# Shaping a nanobody against the TRIM77 B30.2/SPRY domain

A site built from strands, loops and a stretch of helix, with charged and greasy side chains close together, poses an awkward chemical problem. A binder gains from burying nonpolar surface, but pays for each polar group it strips of water and leaves unpaired. Here that site lies on the B30.2/SPRY domain of human tripartite motif-containing protein 77 (TRIM77), and the binder is a 123-residue nanobody.

Target sequence: QLSAWTITGVSERLNFFRVYITLDRKICSNHKLLFEDLRHLQCSLDDTDMSCNPTSTQYTSSWGAQILSSGKHYWEVDVKDSCNWVIGLCREAWTKRNDMRLDSEGIFLLLCLKVDDHFSLFSTSPLLPHYIPRPQGWLGVFLDYECGIVSFVNVAQSSLICSFLSRIFYFPLRPFICHGSK

Starting nanobody: ELQLVESGGGLVQAGGSLTVSCAASGFTFSIYSMGWSRQAPGKERELVAMIDPGGSTKYADTVEGRFTISRDNAKNTLYLQMNSLKPEDTAMYYCVAYDPRIKLGGGEPSRYWGQGTQVTVSG

This is the structural model for those sequences.
Amino acid sequence: QLSAWTITGVSERLNFFRVYITLDRKICSNHKLLFEDLRHLQCSLDDTDMSCNPTSTQYTSSWGAQILSSGKHYWEVDVKDSCNWVIGLCREAWTKRNDMRLDSEGIFLLLCLKVDDHFSLFSTSPLLPHYIPRPQGWLGVFLDYECGIVSFVNVAQSSLICSFLSRIFYFPLRPFICHGSK
Amino acid sequence: ELQLVESGGGLVQAGGSLTVSCAASGFTFSIYSMGWSRQAPGKERELVAMIDPGGSTKYADTVEGRFTISRDNAKNTLYLQMNSLKPEDTAMYYCVAYDPRIKLGGGEPSRYWGQGTQVTVSG
């Protein structure tokens, strides 16, 4: 039995695997279908708003320049106090396609979606809710390619948020981030 | 308060060796990727070598096999061992620290520079 957080120093232990992640400015990252899926999910969570206002959220995304196909890698993303973000890793091939969706293969993402004054947190593949306090500040992303693991870490609490386990990566991965304005 | 102070530059004969170092303070050195860049007079700044916190390294083609970057996280110090020096290696050498965090809005992580140390290769 492991509670949501029982081990101090998780992010410090991952520092050994830190890598410098830059963003690839040459990739066309207009993933309209993914953004529509995010808006649809936001709308479905809004029990009190019949006007689909969350569906107007403008999303922008960025891809890491680093192509990850072996080894262990750790980086952090500063989400500050935002309630509308996506972080993680996606199959590199999606950089060349415009039909990526939340249920696509090779999508290993943690989502935070704002609904009115609240938020909802999900991981993908499959889409699963997480009922924990909203992660804020610096969030870590860890990849163990050979073991098939992607983990998300709350840096301030030095604790694990969630993990993708027992995956078989037969494709390169790239860091992915997405930000919802408003 | 972040400071990067380079030292060890000087005059050296072609074919010789030199080690430059960079003392870092004001940040958690062990989590930053670090690098050396150089700028010869009238030329653009060139990344020479980079080392991640875990020790993984990258080198510019022009120095691979001759230069070795290393770090001592206990002493907050970055090193560049330069061997088989050529006159073309003459430049101001700068220590660079790379902020390890990606900003949500897509901006590049910040980079911080030292004031540099001059390496001059004669002959």
């Amino acid at each position: 039995q492991l509670s949501a957080w029982t081990i101090t120093g998780v992010s410090e232990r991952l520092n050994f695997f830190r890598v410098y992640i830059t963003l690839d400015r040459k990739i066309c990252s207009n993933h309209k279908l993914l953004f529509e899926d995010l808006r649809h999910l936001q709308c479905s969570l809004d029990d009190t708003d019949m006007s689909c206002n969350p569906t107007s959220t403008q999303y922008t995304s960025s891809w890491g320049a680093q192509i990850l196909s072996s080894g262990k890698h750790y980086w952090e993303v500063d989400v500050k106090d935002s309630c509308n973000w996506v972080i993680g890793l996606c199959r590199e091939a999606w950089t060349k396609r415009n039909d990526m969706r939340l249920d696509s293969e090779g999508i290993f993402l943690l989502l935070c979606l704002k609904v009115d004054d609240h938020f909802s947190l999900f991981s993908t593949s499959p889409l699963l809710p997480h009922y924990i306090p909203r992660p804020q500040g610096w969030l870590g992303v860890f990849l163990d390619y050979e073991c098939g693991i992607v983990s998300f870490v709350n840096v301030a609490q030095s604790s694990l948020i969630c993990s993708f386990l027992s995956r078989i990566f037969y494709f390169p991965l790239r860091p992915f981030i997405c930000h919802g304005s408003k | 308060e972040l400071q990067l102070v380079e030292s060890g530059g000087g005059l050296v004969q072609a074919g010789g060796s030199l080690t430059v170092s960079c003392a870092a303070s004001g940040f958690t050195f062990s989590i930053y990727s670090m690098g050396w860049s150089r700028q010869a007079p009238g030329k653009e700044r060139e990344l020479v070598a980079m080392i991640d916190p875990g020790g993984s390294t990258k080198y510019a083609d022009t120095v691979e096999g001759r230069f070795t970057i290393s770090r001592d996280n206990a002493k907050n110090t970055l090193y560049l061992q330069m061997n088989s020096l050529k006159p073309e290696d003459t430049a101001m050498y700068y220590c660079v620290a790379y902020d390890p965090r990606i900003k949500l809005g897509g901006g590049e992580p910040s980079r911080y520079w030292g004031q540099g140390t001059q390496v001059t290769v004669s002959g």

Every structure and every effect on binding here is a computational call, not a measurement. Numbering runs sequentially along each chain, without an antibody scheme. Each step mutates the incumbent, the best design so far, within its binding loops (CDRs). The starting nanobody has no reliable predicted pose.

## Step 1: S33K and G106V

Taken together, S33K and G106V appear binding-neutral in the prediction. A positive charge in CDR1 and a branched side chain in CDR3 leave the nanobody as hard to place as before, so there are no contacts to interpret. Neither is kept.

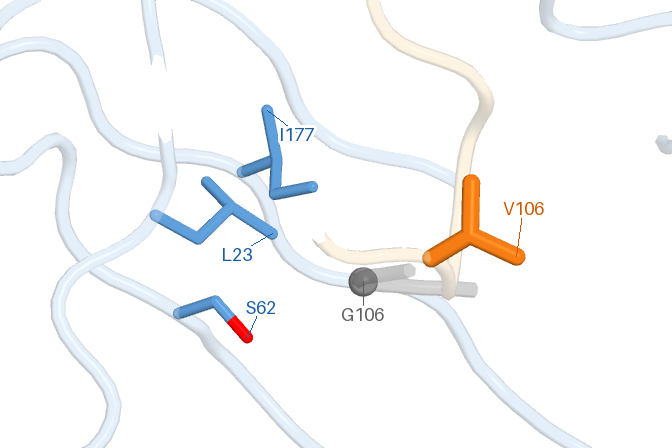
G106V with target L23, S62 and I177, showing the old side chain in gray, the new one in orange and target residues in blue. Each close-up shows one of several predicted models, with close polar atoms joined by dashes; the description keeps to bonds found in a majority of the models.

## Step 2: P109G

Against the incumbent, P109G is predicted to bind far better. A credible pose emerges, with the backbone of G109 in CDR3 hydrogen bonding to target Y20. Proline restricts backbone angles and lacks an amide hydrogen, so glycine plausibly lets the loop reach a shape that fits. This becomes the incumbent.

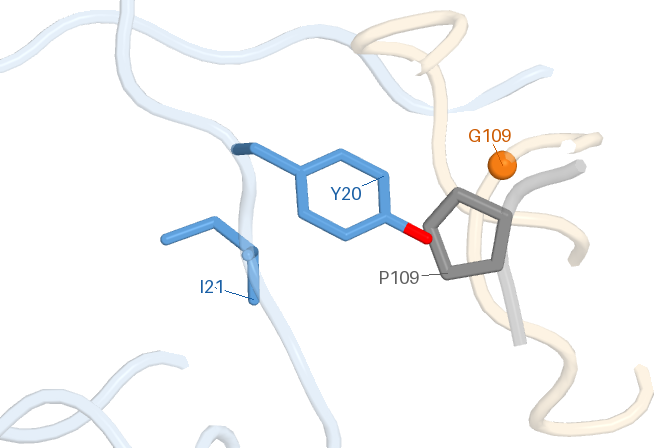
P109G with target Y20 and I21.

## Step 3: D99N and G107D

The computed effect of D99N and G107D on binding is favorable. In CDR3, N99 grazes target Y20 just as D99 did, while D107 keeps a light contact with target L23 and adds one with target R25. Moving a negative charge toward that arginine may help, but these faint contacts cannot say which mutation matters. Both carry forward.

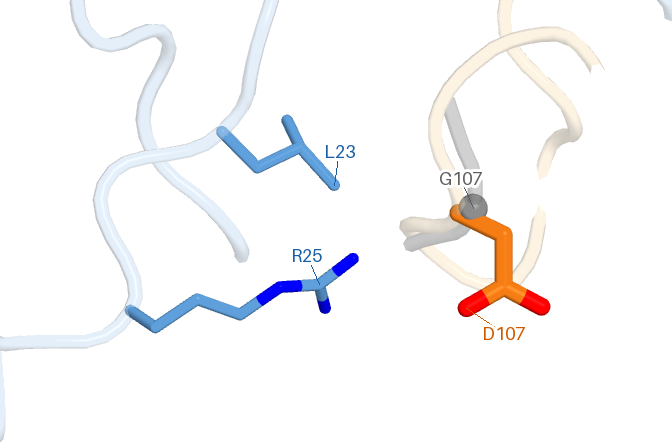
G107D with target L23 and R25.

## Step 4: G109K

Incorporating G109K will probably reduce affinity, according to the prediction. The backbone hydrogen bond to target Y20 disappears, and the lysine finds no steady partner.

Elsewhere, binder R101 loses its packing against target E76, and binder I102 leaves target V77 and I177. Binder I31 gains contacts with target N15 and R18, as does binder D52 with target V19, apparently without making up the loss. The incumbent keeps G109.

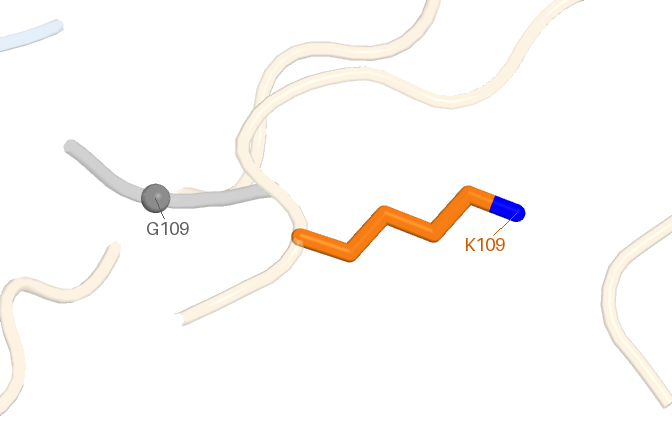
G109K, with the old binder laid onto the new pose and no target residue near enough to draw.

## Step 5: I31W and L104R

As a pair, I31W and L104R appear to strongly disfavor modelled binding, and no trustworthy pose remains. In the incumbent, I31 in CDR1 rests against target R18, while L104 in CDR3 nestles among target V79, W85 and H179. Arginine could put a charge into that largely nonpolar patch, or tryptophan could crowd CDR1. Both are dropped.

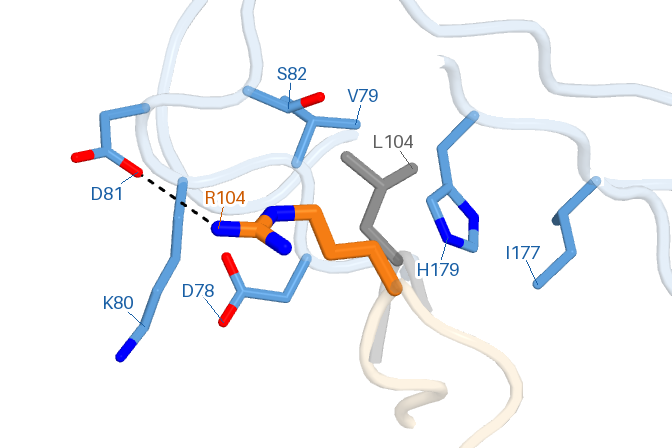
L104R with nearby target residues, including V79, I177 and H179.

## Step 6: R101M and G106W

Compared with the incumbent, R101M with G106W is predicted to bind far worse, and cannot be placed reliably. Binder R101, though close to the like charge of target R18, forms a salt bridge with target E76 and lies against target W138. Methionine cannot make that ion pair. Tryptophan may also be too large where binder G106 skims target L23, R25 and S62. The incumbent stays.

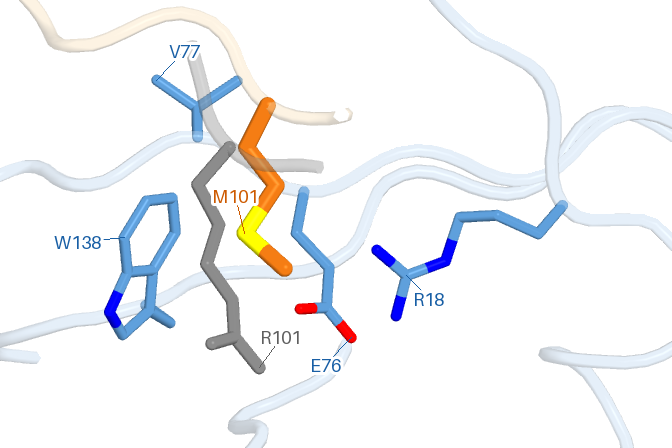
R101M with target R18, E76, V77 and W138.

## Step 7: G54W and R111L

The computed effect of G54W and R111L on binding is strongly unfavorable, leaving no dependable pose. Beforehand, G54 in CDR2 only brushes target N15 and F16, and R111 in CDR3 brushes target Y20 and T22. A lightly touching glycine may still have little room to grow, though losing the arginine could matter too. Neither mutation survives.

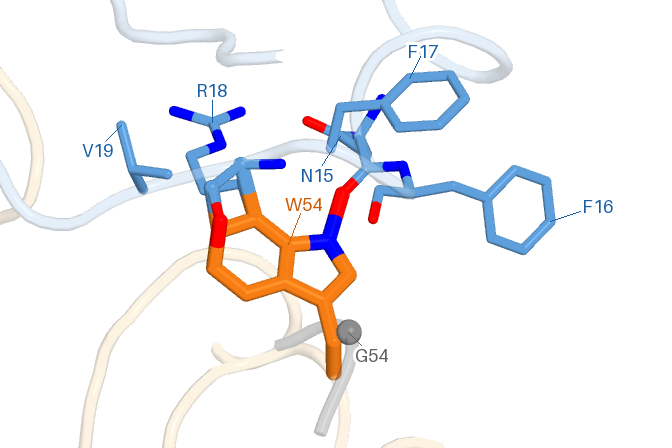
G54W with target N15 through V19.

## Step 8: N99V and R111V

Incorporating N99V and R111V is expected to reduce affinity sharply, and the pose becomes uncertain. Both original CDR3 residues make only glancing contact with target Y20, and R111 also with target T22, which hardly explains the loss. Two beta-branched valines might distort the loop. The incumbent is unchanged.

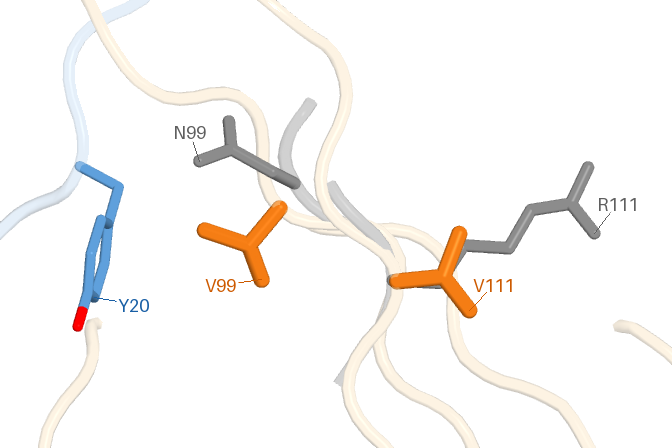
N99V and R111V with target Y20, the old binder overlaid on the new pose.

## Step 9: I31S and I102L

Taken together, I31S and I102L appear to favor binding in the prediction. S31 still lies against target R18 and adds a hydrogen bond to target N15, which also gains a backbone hydrogen bond from binder S30.

In CDR3, L102 retains packing against target I21 and V77 and backbone hydrogen bonds with target E76 and D78, but gives up target I177. The new polar contacts offer a plausible explanation, although the mutations are not separated. Both join the incumbent.

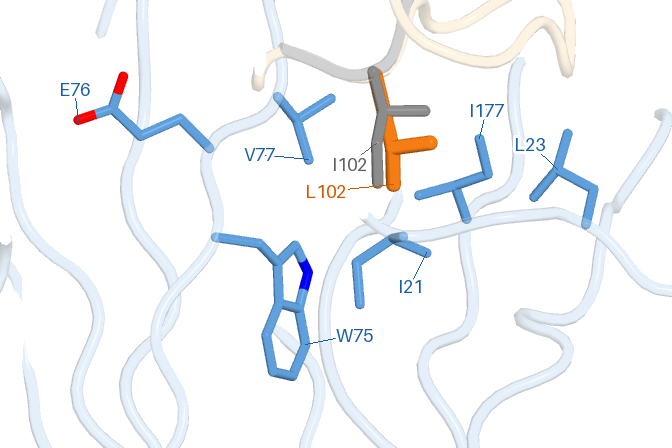
I102L with target I21, L23, W75, E76, V77 and I177.

## Step 10: S31T and R101T

Against the incumbent, S31T with R101T is predicted to bind far worse, with no convincing pose. Threonine keeps a hydroxyl at binder position 31, where serine bonds to target N15. At position 101, it lacks the charge and reach that arginine brings to target E76 and W138, making that the likelier cause. Both are discarded.

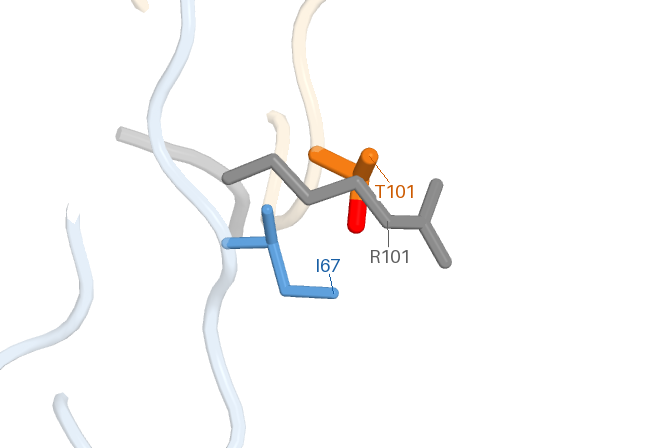
R101T with target I67, the old binder superimposed on the new pose.

## Step 11: Y98F and L102I

The computed effect of Y98F and L102I on binding is about nil. F98 in CDR3 meets target Y20 as tyrosine did, suggesting the hydroxyl is dispensable. I102 keeps the backbone bonds and regains target I177, while binder L104 trades target V77 for I87. Either isomer seems to suit position 102, which hints that I31S drove the earlier gain. The incumbent holds.

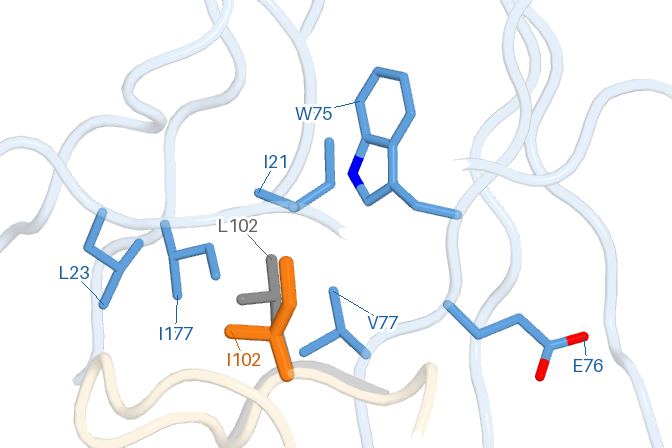
L102I with target I21, L23, W75, E76, V77 and I177.

## Step 12: Y98W and R101M

Incorporating Y98W and R101M is expected to weaken binding greatly, and the complex loses its defined pose. Methionine again removes the charge that pairs with target E76, while tryptophan may fit poorly against target Y20. Replacing binder R101 repeatedly accompanies a collapse, though always alongside another mutation. Neither change is kept.

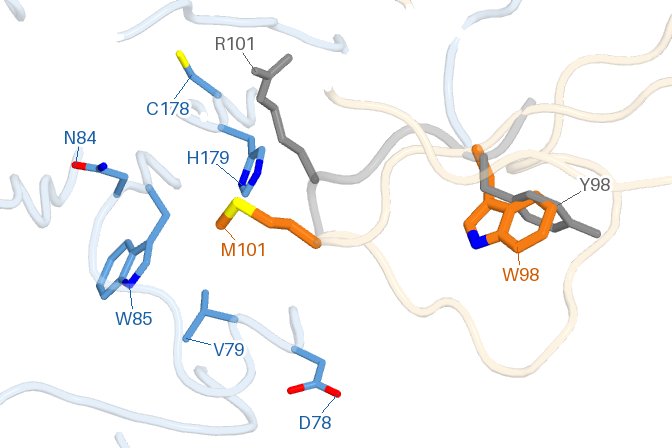
R101M and Y98W with target residues including D78, V79, W85 and H179, the old binder laid onto the new pose.

## Step 13: S30R and S31T

As a pair, S30R and S31T appear roughly neutral for modelled binding. R30 keeps the backbone hydrogen bond to target N15 and adds a salt bridge with target E12. T31 stays against target R18 but loses its bond to target N15, so gain and loss may cancel. Threonine's acceptability here casts further suspicion on R101T in step 10. The incumbent remains.

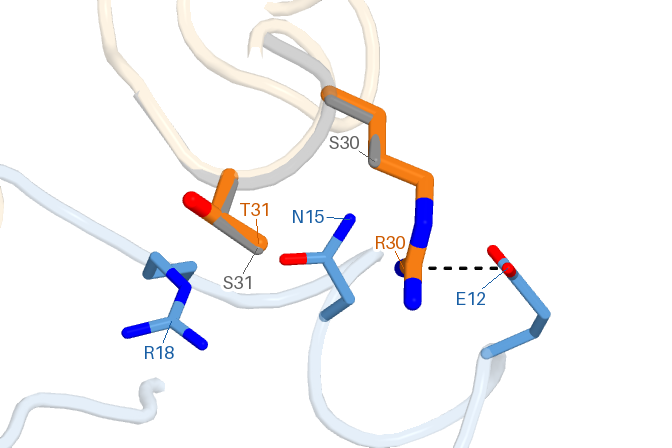
S31T and S30R with target E12, N15 and R18.

## Step 14: G54R

Relative to the incumbent, G54R is predicted to bind far worse. This mutation alone leaves no reliable pose, although the glycine merely grazes target N15 and F16. Tight space or a need for glycine's backbone freedom would fit both this result and the one involving G54W. The glycine stays.

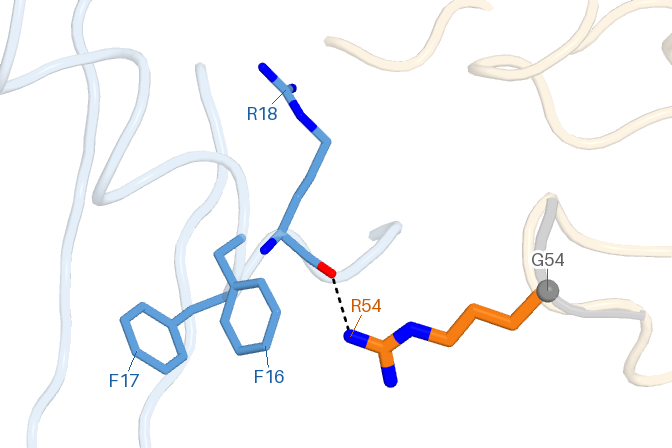
G54R with target F16, F17 and R18, the old binder overlaid on the new pose.

## The resulting design

The best design carries I31S, D99N, I102L, G107D and P109G. It is predicted to bind far better than the start, with moderate confidence in the modelled interface.

Final nanobody: ELQLVESGGGLVQAGGSLTVSCAASGFTFSSYSMGWSRQAPGKERELVAMIDPGGSTKYADTVEGRFTISRDNAKNTLYLQMNSLKPEDTAMYYCVAYNPRLKLGGDEGSRYWGQGTQVTVSG

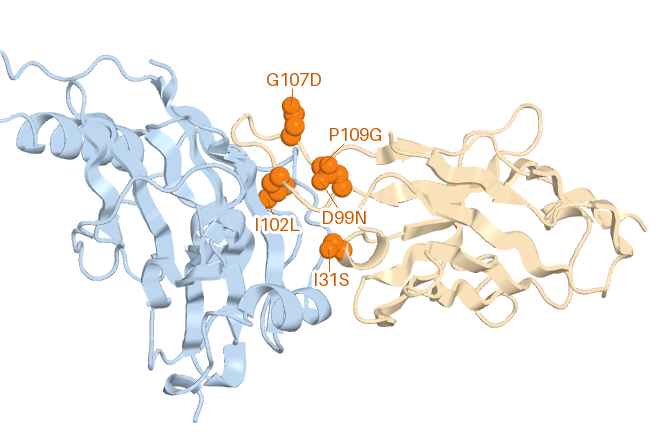
The whole final complex, with the target pale blue, the binder pale orange and side chains that differ from the start as orange spheres.

## What this target wants

The predictions favor an interface carried mainly by CDR3. Arginine at binder position 101 pairs with target E76 and lies against W138. Leucine or isoleucine at 102 covers target I21 and V77 while its backbone bonds to the strand at target E76 and D78. Leucine at 104 fills the target patch around V77, V79, W85 and H179.

Target Y20 is another hub, packed by binder M50 and Y98 (where phenylalanine also appears acceptable) and hydrogen bonded by binder G109 and R111. Glycine at 109 is the clearest single predicted gain. Beside it, binder E108 packs against target T22 and L23 and bonds to the latter's backbone. Near target N15 and R18, the predictions lean toward a small polar residue at binder position 31, supported by binder S30 and P53.

They argue against proline and probably lysine at binder position 109, and against bulk at 54. More tentatively, since the evidence comes from paired mutations, they also discourage removing R101, putting a charge at 104 or making 111 hydrophobic.